# Side-chain edits in a minibinder against 5-formyltetrahydrofolate cyclo-ligase

The target, 5-formyltetrahydrofolate cyclo-ligase from Atopobiaceae: MDTAALEKQRLREERLAAREALSEQERSVLDERITQKLLVTSEYSEATTVLTYVSVSSEVSTRMIIERALCDGKTVAVPRCLPGHRLEFVAITSLDQLVAAPFNLLEPPKDLSALAEVQMSNAICIVPALLVDTKGYRLGYGAGFYDRFLSTYSGKKICLAYQQNLSKTTLPHTEFDVAVDMVITESDVLACA

The starting 63-residue binder: SDRFAGLTRDQIYALLRQLKAGAFDALQEMKENPGDGEKVAEYRARYEELMEQAEELRELLAQ

Predicted structure:
């Protein structure tokens, strides 16, 4: 394992522990603030489609974002994994449609079709991370699913993070890592340039 | 089984994501090598092992 991979693994372990230390009550307050900041952005308002992860455990919650986007009449699509580290996004009309999958707790049902590329032409993509820096580079759980998807995705890329998980120093990355356009924390909305 | 004793829920999810990446790598290798029965058998066994571990971890989450 090369030096960059070892450093990424150490950072993942450290930042996961730090995020776990937040209480459920603390996370709830921070999640609400992050949600409200996203909802007032022009990017959210103008998007007809929201591509988003379905949060688990200590991740920044996307539940309210999903529910609100559905209420606002937007197409909401969540990821399904494919071989080759690929993601496709499947429209849902309710969180109740999600089913257990072998490696994720919840995925869209297999019989629902993924969005065509044209349906994502006016979209925002909400991207998970353990850490994100001010240039928009992320450290996630590994495997590169989002980096592969984002490499050909032309819409807005938005990372949600608690302020404590916003790195003031540049994270390790390669030319294969895709930076997001925007980071939203409970304290700030940061345009990544 | 004791192999996952003491993991927090966040550690379980992190491990599930690693297992998923490995499982999809194995599927890709089988798809790319369909005429190599030895490689297909090797990667199928790897996939099945990762699926077994994932099932154990999911059972822990249900507790």
């Amino acid at each position: 394992m090369d030096t960059a991979a070892l450093e990424k693994q150490r950072l993942r372990e450290e930042r996961l522990a730090a995020r776990e230390a937040l209480s459920e009550q603390e996370r709830s307050v921070l999640d609400e603030r992050i949600t409200q900041k996203l909802l007032v952005t022009s990017e959210y308002s103008e998007a007809t489609t929201v591509l988003t992860y379905v949060s688990v455990s200590s991740e920044v919650s996307t539940r309210m974002i999903i529910e609100r986007a559905l209420c606002d009449g937007k197409t909401v699509a969540v990821p399904r994994c494919l071989p080759g580290h690929r993601l496709e996004f499947v429209a849902i009309t309710s969180l109740d449609q999600l089913v257990a999958a072998p490696f994720n707790l919840l995925e869209p049902p297999k019989d629902l079709s993924a969005l065509a590329e044209v349906q994502m032409s006016n979209a925002i993509c909400i991207v998970p991370a353990l850490l994100v820096d001010t240039k928009g580079y992320r450290l996630g759980y590994g495997a590169g699913f989002y980096d592969r998807f984002l490499s050909t995705y032309s819409g807005k890329k938005i990372c949600l993070a608690y302020q404590q998980n916003l790195s003031k120093t540049t994270l390790p990355h390669t030319e294969f890592d895709v930076a997001v356009d925007m980071v939203i924390t409970e304290s700030d909305v940061l345009a990544c340039a | 089984s004791d192999r996952f004793a003491g993991l927090t829920r966040d550690q379980i999810y992190a491990l599930l994501r690693q297992l998923k990446a490995g499982a999809f790598d194995a599927l890709q290798e089988m798809k790319e090598n369909p005429g190599d029965g030895e490689k297909v058998a090797e990667y199928r066994a790897r996939y099945e092992e990762l699926m077994e571990q994932a099932e154990e971890l999911r059972e822990l989450l249900a507790q």

The target's site consists mostly of loops. It offers a polar stretch at Ser57, Ser58 and Glu59, a hydrophobic patch at Pro102, Phe103 and Leu105, the rings of Tyr141 and Phe145, and the segment from Cys81 to His85. The binder's first helix spans the site, while its second meets the hydrophobic patch.

All structures and binding outcomes here are computed rather than measured. Each design edits the best design so far and is compared with it.

## L27V + L50F

Binder Leu27 (first helix) and Leu50 (second) only graze target Pro83 and Phe103, respectively. Predicted binding is essentially unchanged, and the edits are not kept. Neither replacement holds a steady contact, suggesting that both positions are peripheral.

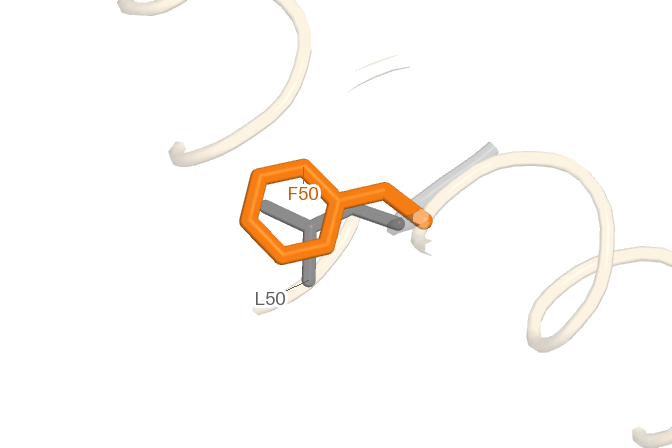
L50F, with the old side chain gray and the new orange; target residues, blue in other close-ups, are too distant to appear. Throughout, dashed lines are the polar contacts of just the one model drawn; the discussion ignores those that don't recur across predictions.

## Y13F + A54I

Binder Tyr13, in the first helix, lies against target Val56, Ser57 and Leu105; Ala54, in the second, meets target Phe103. The pair is predicted to bind worse and cannot be placed reliably. The missing hydroxyl or the bulkier isoleucine could be responsible.

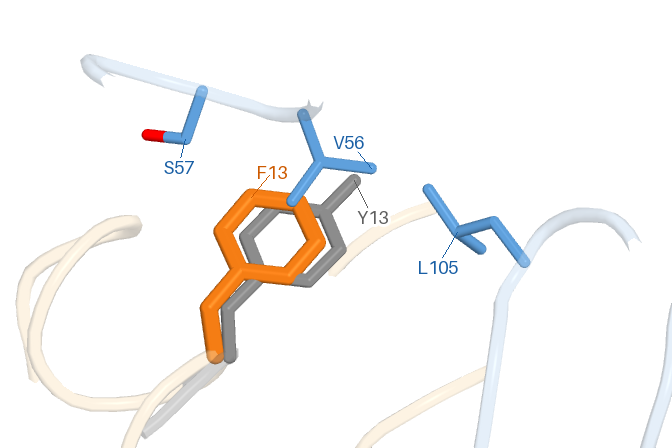
Y13F laid onto the earlier design's pose, with target Val56, Ser57 and Leu105.

## R17Y + K20M

In the first helix, Arg17 forms a salt bridge with target Glu59 and touches Tyr141. Binder Lys20 meets target Cys81, Phe103 and Phe145 and hydrogen-bonds to Asn104. Predicted binding is reduced. The pose is uncertain, but removing both positive charges probably sacrifices useful polar pairings.

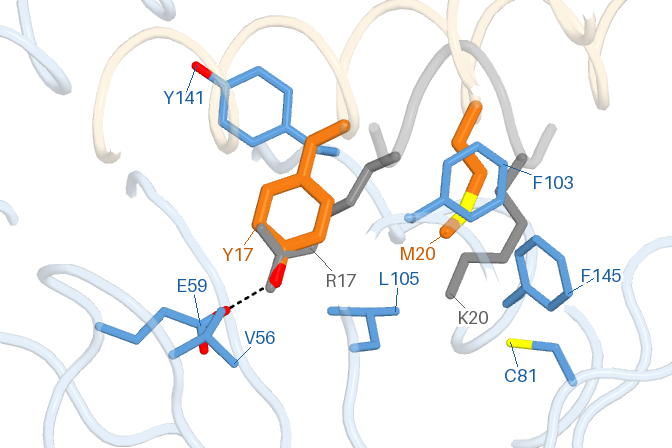
R17Y + K20M among target residues including Glu59, Cys81, Phe103 and Tyr141.

## T8S + L16M

Binder loop residue Thr8 hydrogen-bonds to target Glu20, while the binder's Leu16, in the first helix, brushes target Pro102 and Phe103. The modelled interaction gets stronger, and both edits are carried forward. Ser8 retains the bond, and Met16 settles against target Phe103 and Leu105. Flexible methionine may fit this patch better, though neither edit is tested alone.

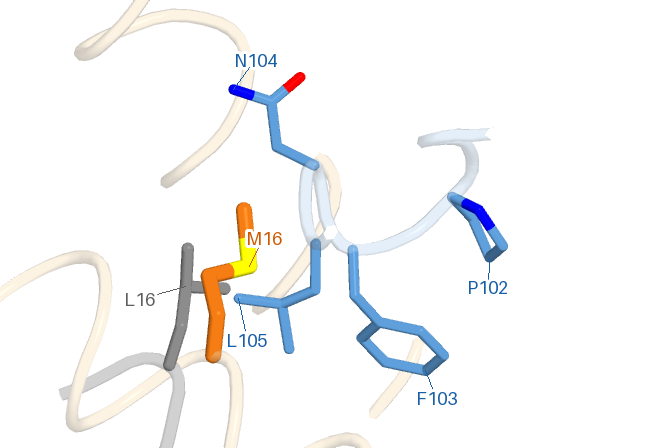
L16M beside target Pro102, Phe103, Asn104 and Leu105.

## D10S + K20Q

Asp10, in the first helix, hydrogen-bonds to target Ser57 and Ser58 and touches Leu16 and the like-charged Glu20. Binder Lys20 now pairs with target Glu107. These edits are expected to hurt. Ser10 bonds to both serines and Glu20, and Gln20 to Glu107, but neutral hydrogen bonds may not replace charged ones.

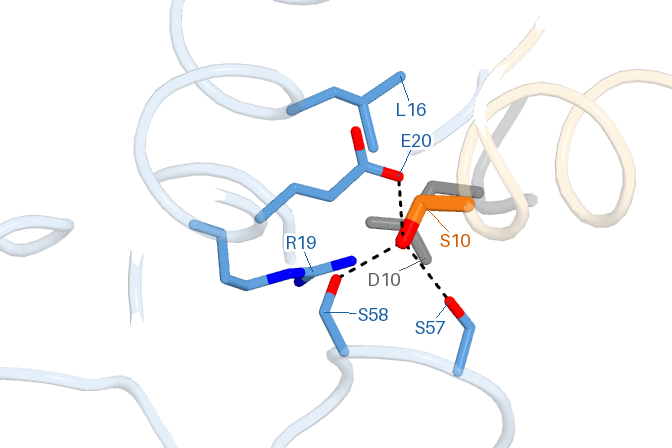
D10S with target Leu16, Arg19, Glu20, Ser57 and Ser58.

## A21Q + Q28I

Further along the first helix, Ala21 touches target Phe145 and Gln28 touches target Pro83. Predicted binding is greatly reduced, with no dependable pose. Glutamine may overfill the alanine's space, although the branched isoleucine could also interfere.

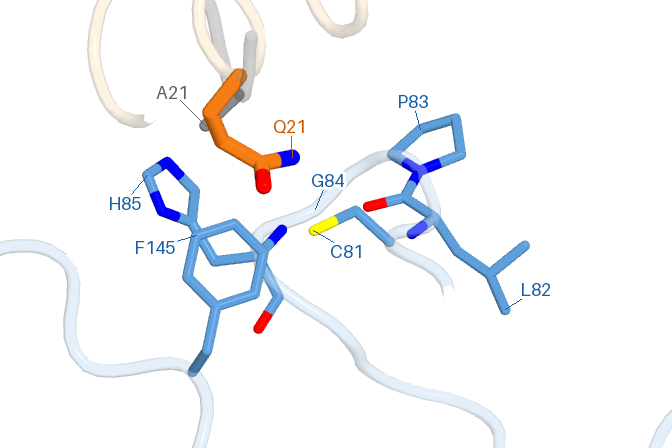
A21Q laid onto the earlier design's pose, with target Cys81 through His85 and Phe145.

## A23R + A54R

Both binder alanines lie by target Phe103, Ala23 only marginally. The design is predicted to bind far worse. Its placement is unresolved, but two long, charged side chains plausibly crowd this hydrophobic patch.

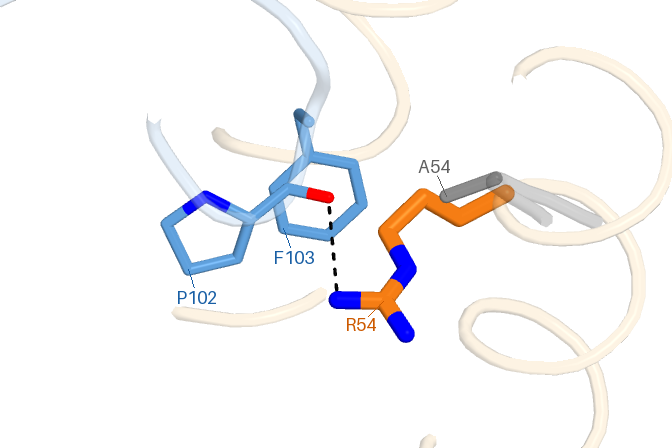
A54R near target Pro102 and Phe103.

## D25L + M51W

Asp25, in the first helix, hydrogen-bonds to the backbone of target Gly84; Met51, in the second, covers target Pro102 and Phe103. The modelled interaction gets much weaker, leaving no trustworthy pose. Leucine's side chain cannot hydrogen-bond and tryptophan may be too large; either could explain the loss.

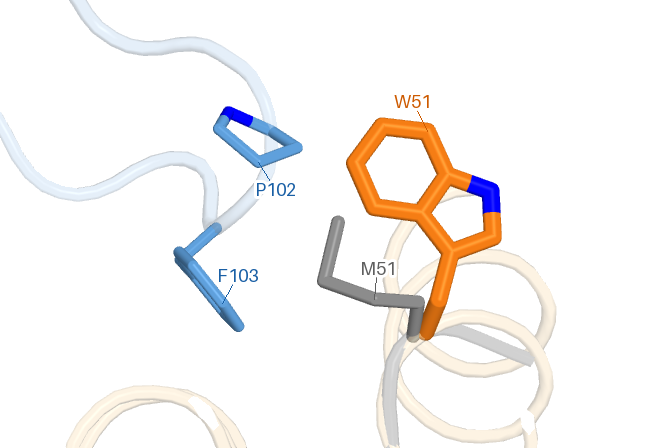
M51W laid onto the earlier design's pose, with target Pro102 and Phe103.

## Y13Q

Binder Tyr13 rests against target Val56, Ser57 and Leu105, and now also hydrogen-bonds to Asn104. This single edit sharply reduces predicted binding. No reliable contacts emerge, but glutamine presumably cannot replace the ring's broad surface.

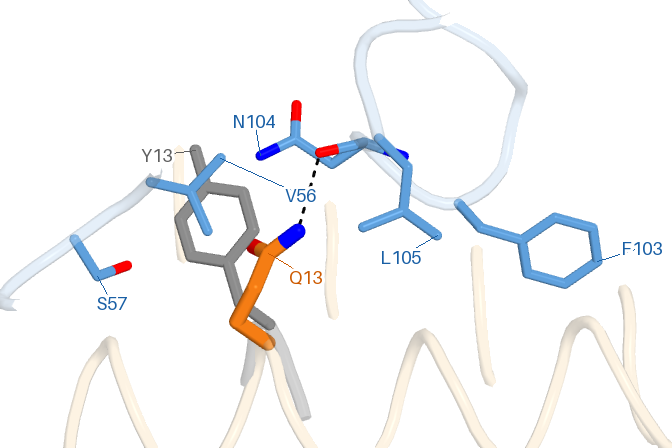
Y13Q with target Val56, Ser57 and Phe103 through Leu105.

## D10N + L61P

Binder Asp10 bonds to target Ser57 and Ser58, and Leu61, late in the second helix, touches target Asn104. The pair is expected to hurt considerably, and the binder's position becomes uncertain. Asparagine may weaken the serine bonds, while proline may distort the helix end.

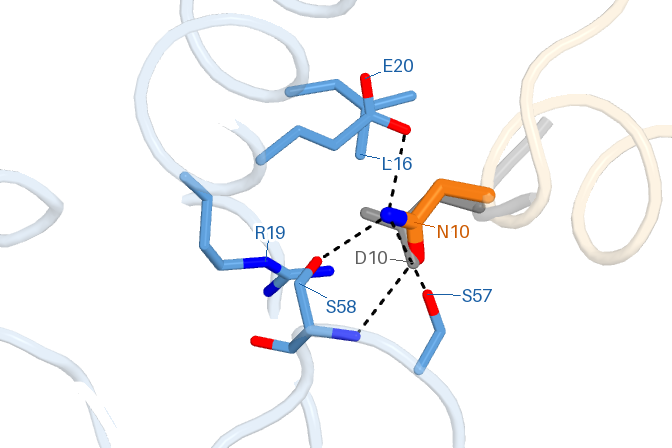
D10N with target Leu16, Arg19, Glu20, Ser57 and Ser58.

## S8T + A14Y

Binder Ser8 bonds to target Glu20, and Ala14, in the first helix, touches only target Tyr141. Predicted binding is greatly improved, making this the best design so far. Tyr14 spans target Arg12, Leu16 and Tyr141, while the restored Thr8 meets target Ala17 and bonds to the backbone of target Leu16. Binder Asp10 gains a salt bridge with target Arg15. The ring probably fills unused space, though the edits' contributions are not separated.

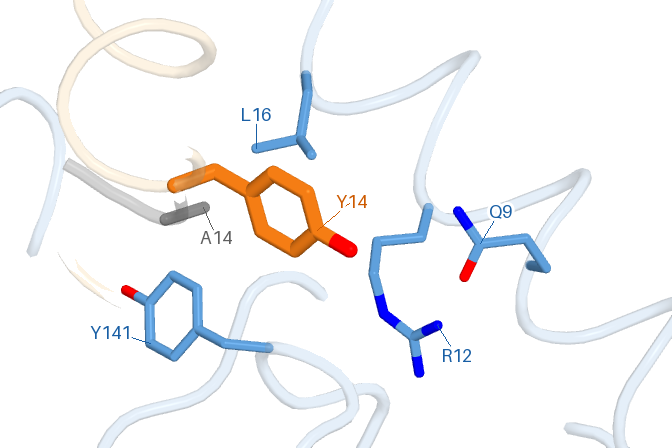
A14Y with target Gln9, Arg12, Leu16 and Tyr141.

## D10H + R17K

Binder Asp10 and Arg17 form salt bridges with target Arg15 and Glu59, respectively. The design is predicted to bind much worse and has no clear pose. Histidine removes the negative charge, and lysine lacks arginine's flat, multiply bonding tip, so both pairings may suffer.

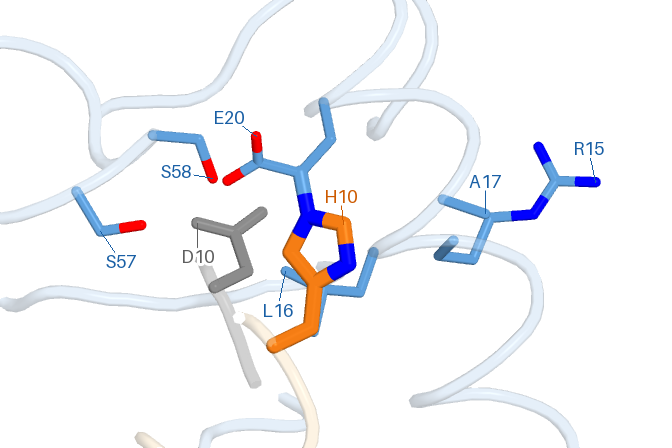
D10H among target residues including Arg15, Glu20, Ser57 and Ser58.

## L61Y

Binder Leu61 sits against target Asn104. With tyrosine there, the modelled interaction gets far weaker. Tyr61 meets target Leu105 instead, and the distant binder Thr8 and Asp10 lose their bonds to target Leu16 and Arg15. The larger ring may shift the whole binder; local contacts alone do not explain the loss.

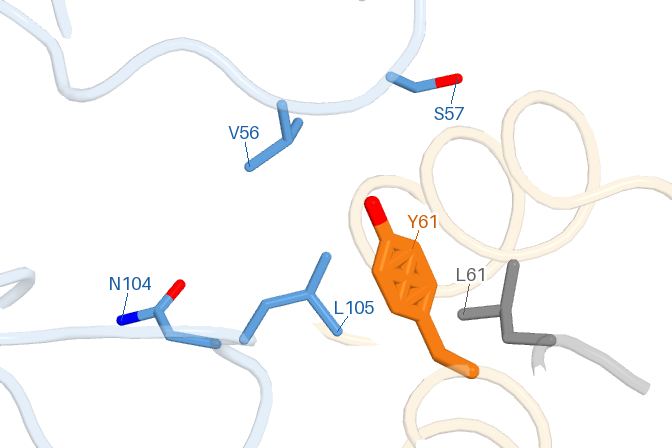
L61Y with target Val56, Ser57, Asn104 and Leu105.

## Y14L + R58Q

Binder Tyr14 contacts target Arg12, Leu16 and Tyr141; Arg58, in the second helix, touches target Pro102 and bonds to its backbone. Predicted binding is steeply reduced. Leu14 misses target Arg12, Gln58 trades target Pro102 for Asn104, and the salt bridge to target Arg15 disappears. Both replacements may be too short.

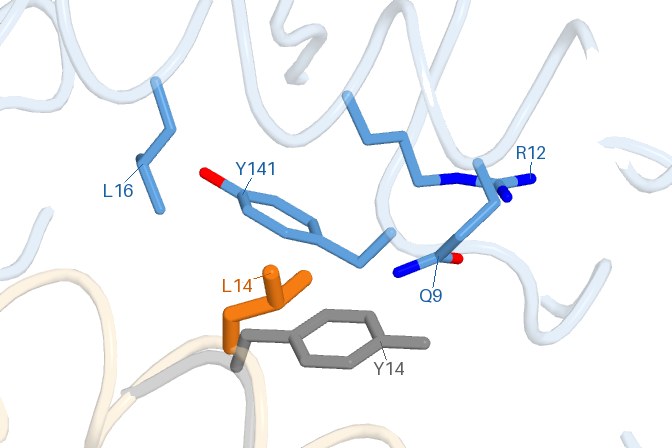
Y14L with target Gln9, Arg12, Leu16 and Tyr141.

## F24L

Phe24, in the first helix, leans on target Leu82 and Pro83. Leucine is expected to help, and is carried forward. It keeps both contacts and adds target Cys81, perhaps because it fits this segment more closely than a rigid ring.

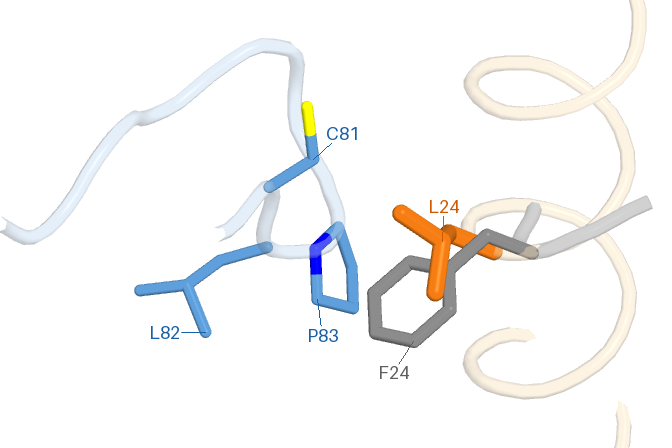
F24L with target Cys81, Leu82 and Pro83.

## Y13F + Y14Q

Binder Tyr13 hydrogen-bonds to target Asn104, while Tyr14 lies across target Arg12, Leu16 and Tyr141. The modelled interaction gets weaker. Phe13 keeps its neighbours but loses the hydrogen bond, and Gln14 retains only target Tyr141. Either loss could matter, as could the broken salt bridge to target Arg15.

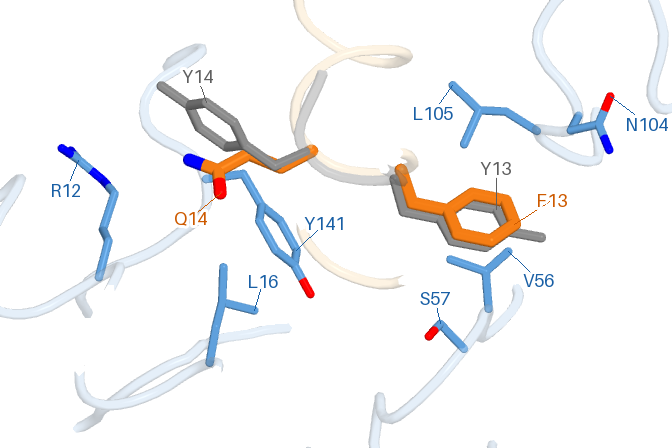
Y13F + Y14Q among target residues including Arg12, Leu16, Asn104 and Tyr141.

## Y13R + L24V

Binder Tyr13 contacts target Val56, Ser57, Asn104 and Leu105, and Leu24 covers target Cys81 through Pro83. This design is predicted to bind far worse. Arg13 hydrogen-bonds to target Ser57 and the Asn104 backbone but loses Leu105, while Val24 falls short of target Cys81. The polar bonds apparently fail to repay the lost packing.

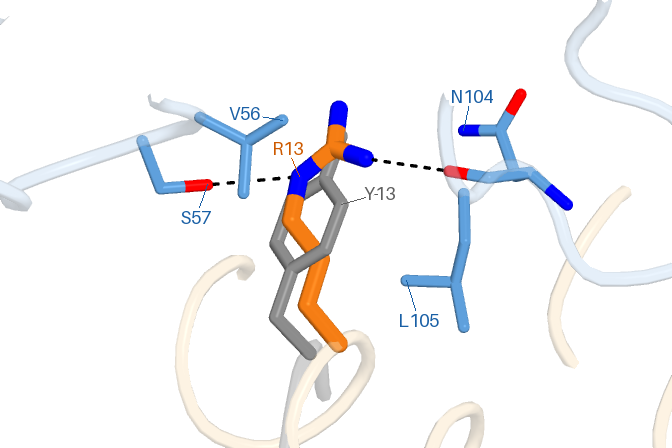
Y13R with target Val56, Ser57, Asn104 and Leu105.

## What the target wants from a binder

The best design overall carries A14Y + L16M + F24L and is predicted to bind far better than the start, with a confidently modelled interface: SDRFAGLTRDQIYYLMRQLKAGALDALQEMKENPGDGEKVAEYRARYEELMEQAEELRELLAQ

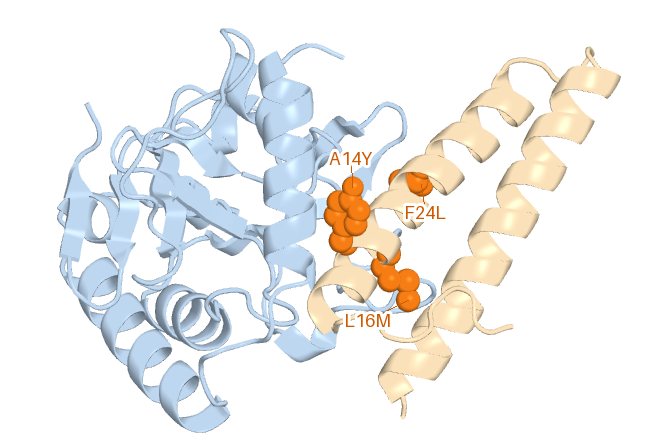
The final complex, with the target pale blue, the binder pale orange and side chains that differ from the start as orange spheres.

The predictions favor a first helix bearing two tyrosines: Tyr13 between the target's Val56 and Asn104 loops, and Tyr14 against target Arg12, Leu16 and Tyr141. They also favor medium-sized hydrophobic residues, with Met16 on target Phe103 and Leu105, and Leu24 along target Cys81 through Pro83. Complementary charges complete the favored face, as binder Asp10, Arg17 and Lys20 pair with target Arg15, Glu59 and Glu107. On the second helix, Met51, Ala54, Arg58 and Leu61 cover target Pro102 through Asn104.

The predictions disfavor removing either tyrosine ring, neutralizing those charges, enlarging binder positions 21, 23, 51 and 54, or placing tyrosine or proline at 61. Single edits support the preferences at binder positions 13, 24 and 61; the rest come from paired edits and are less certain.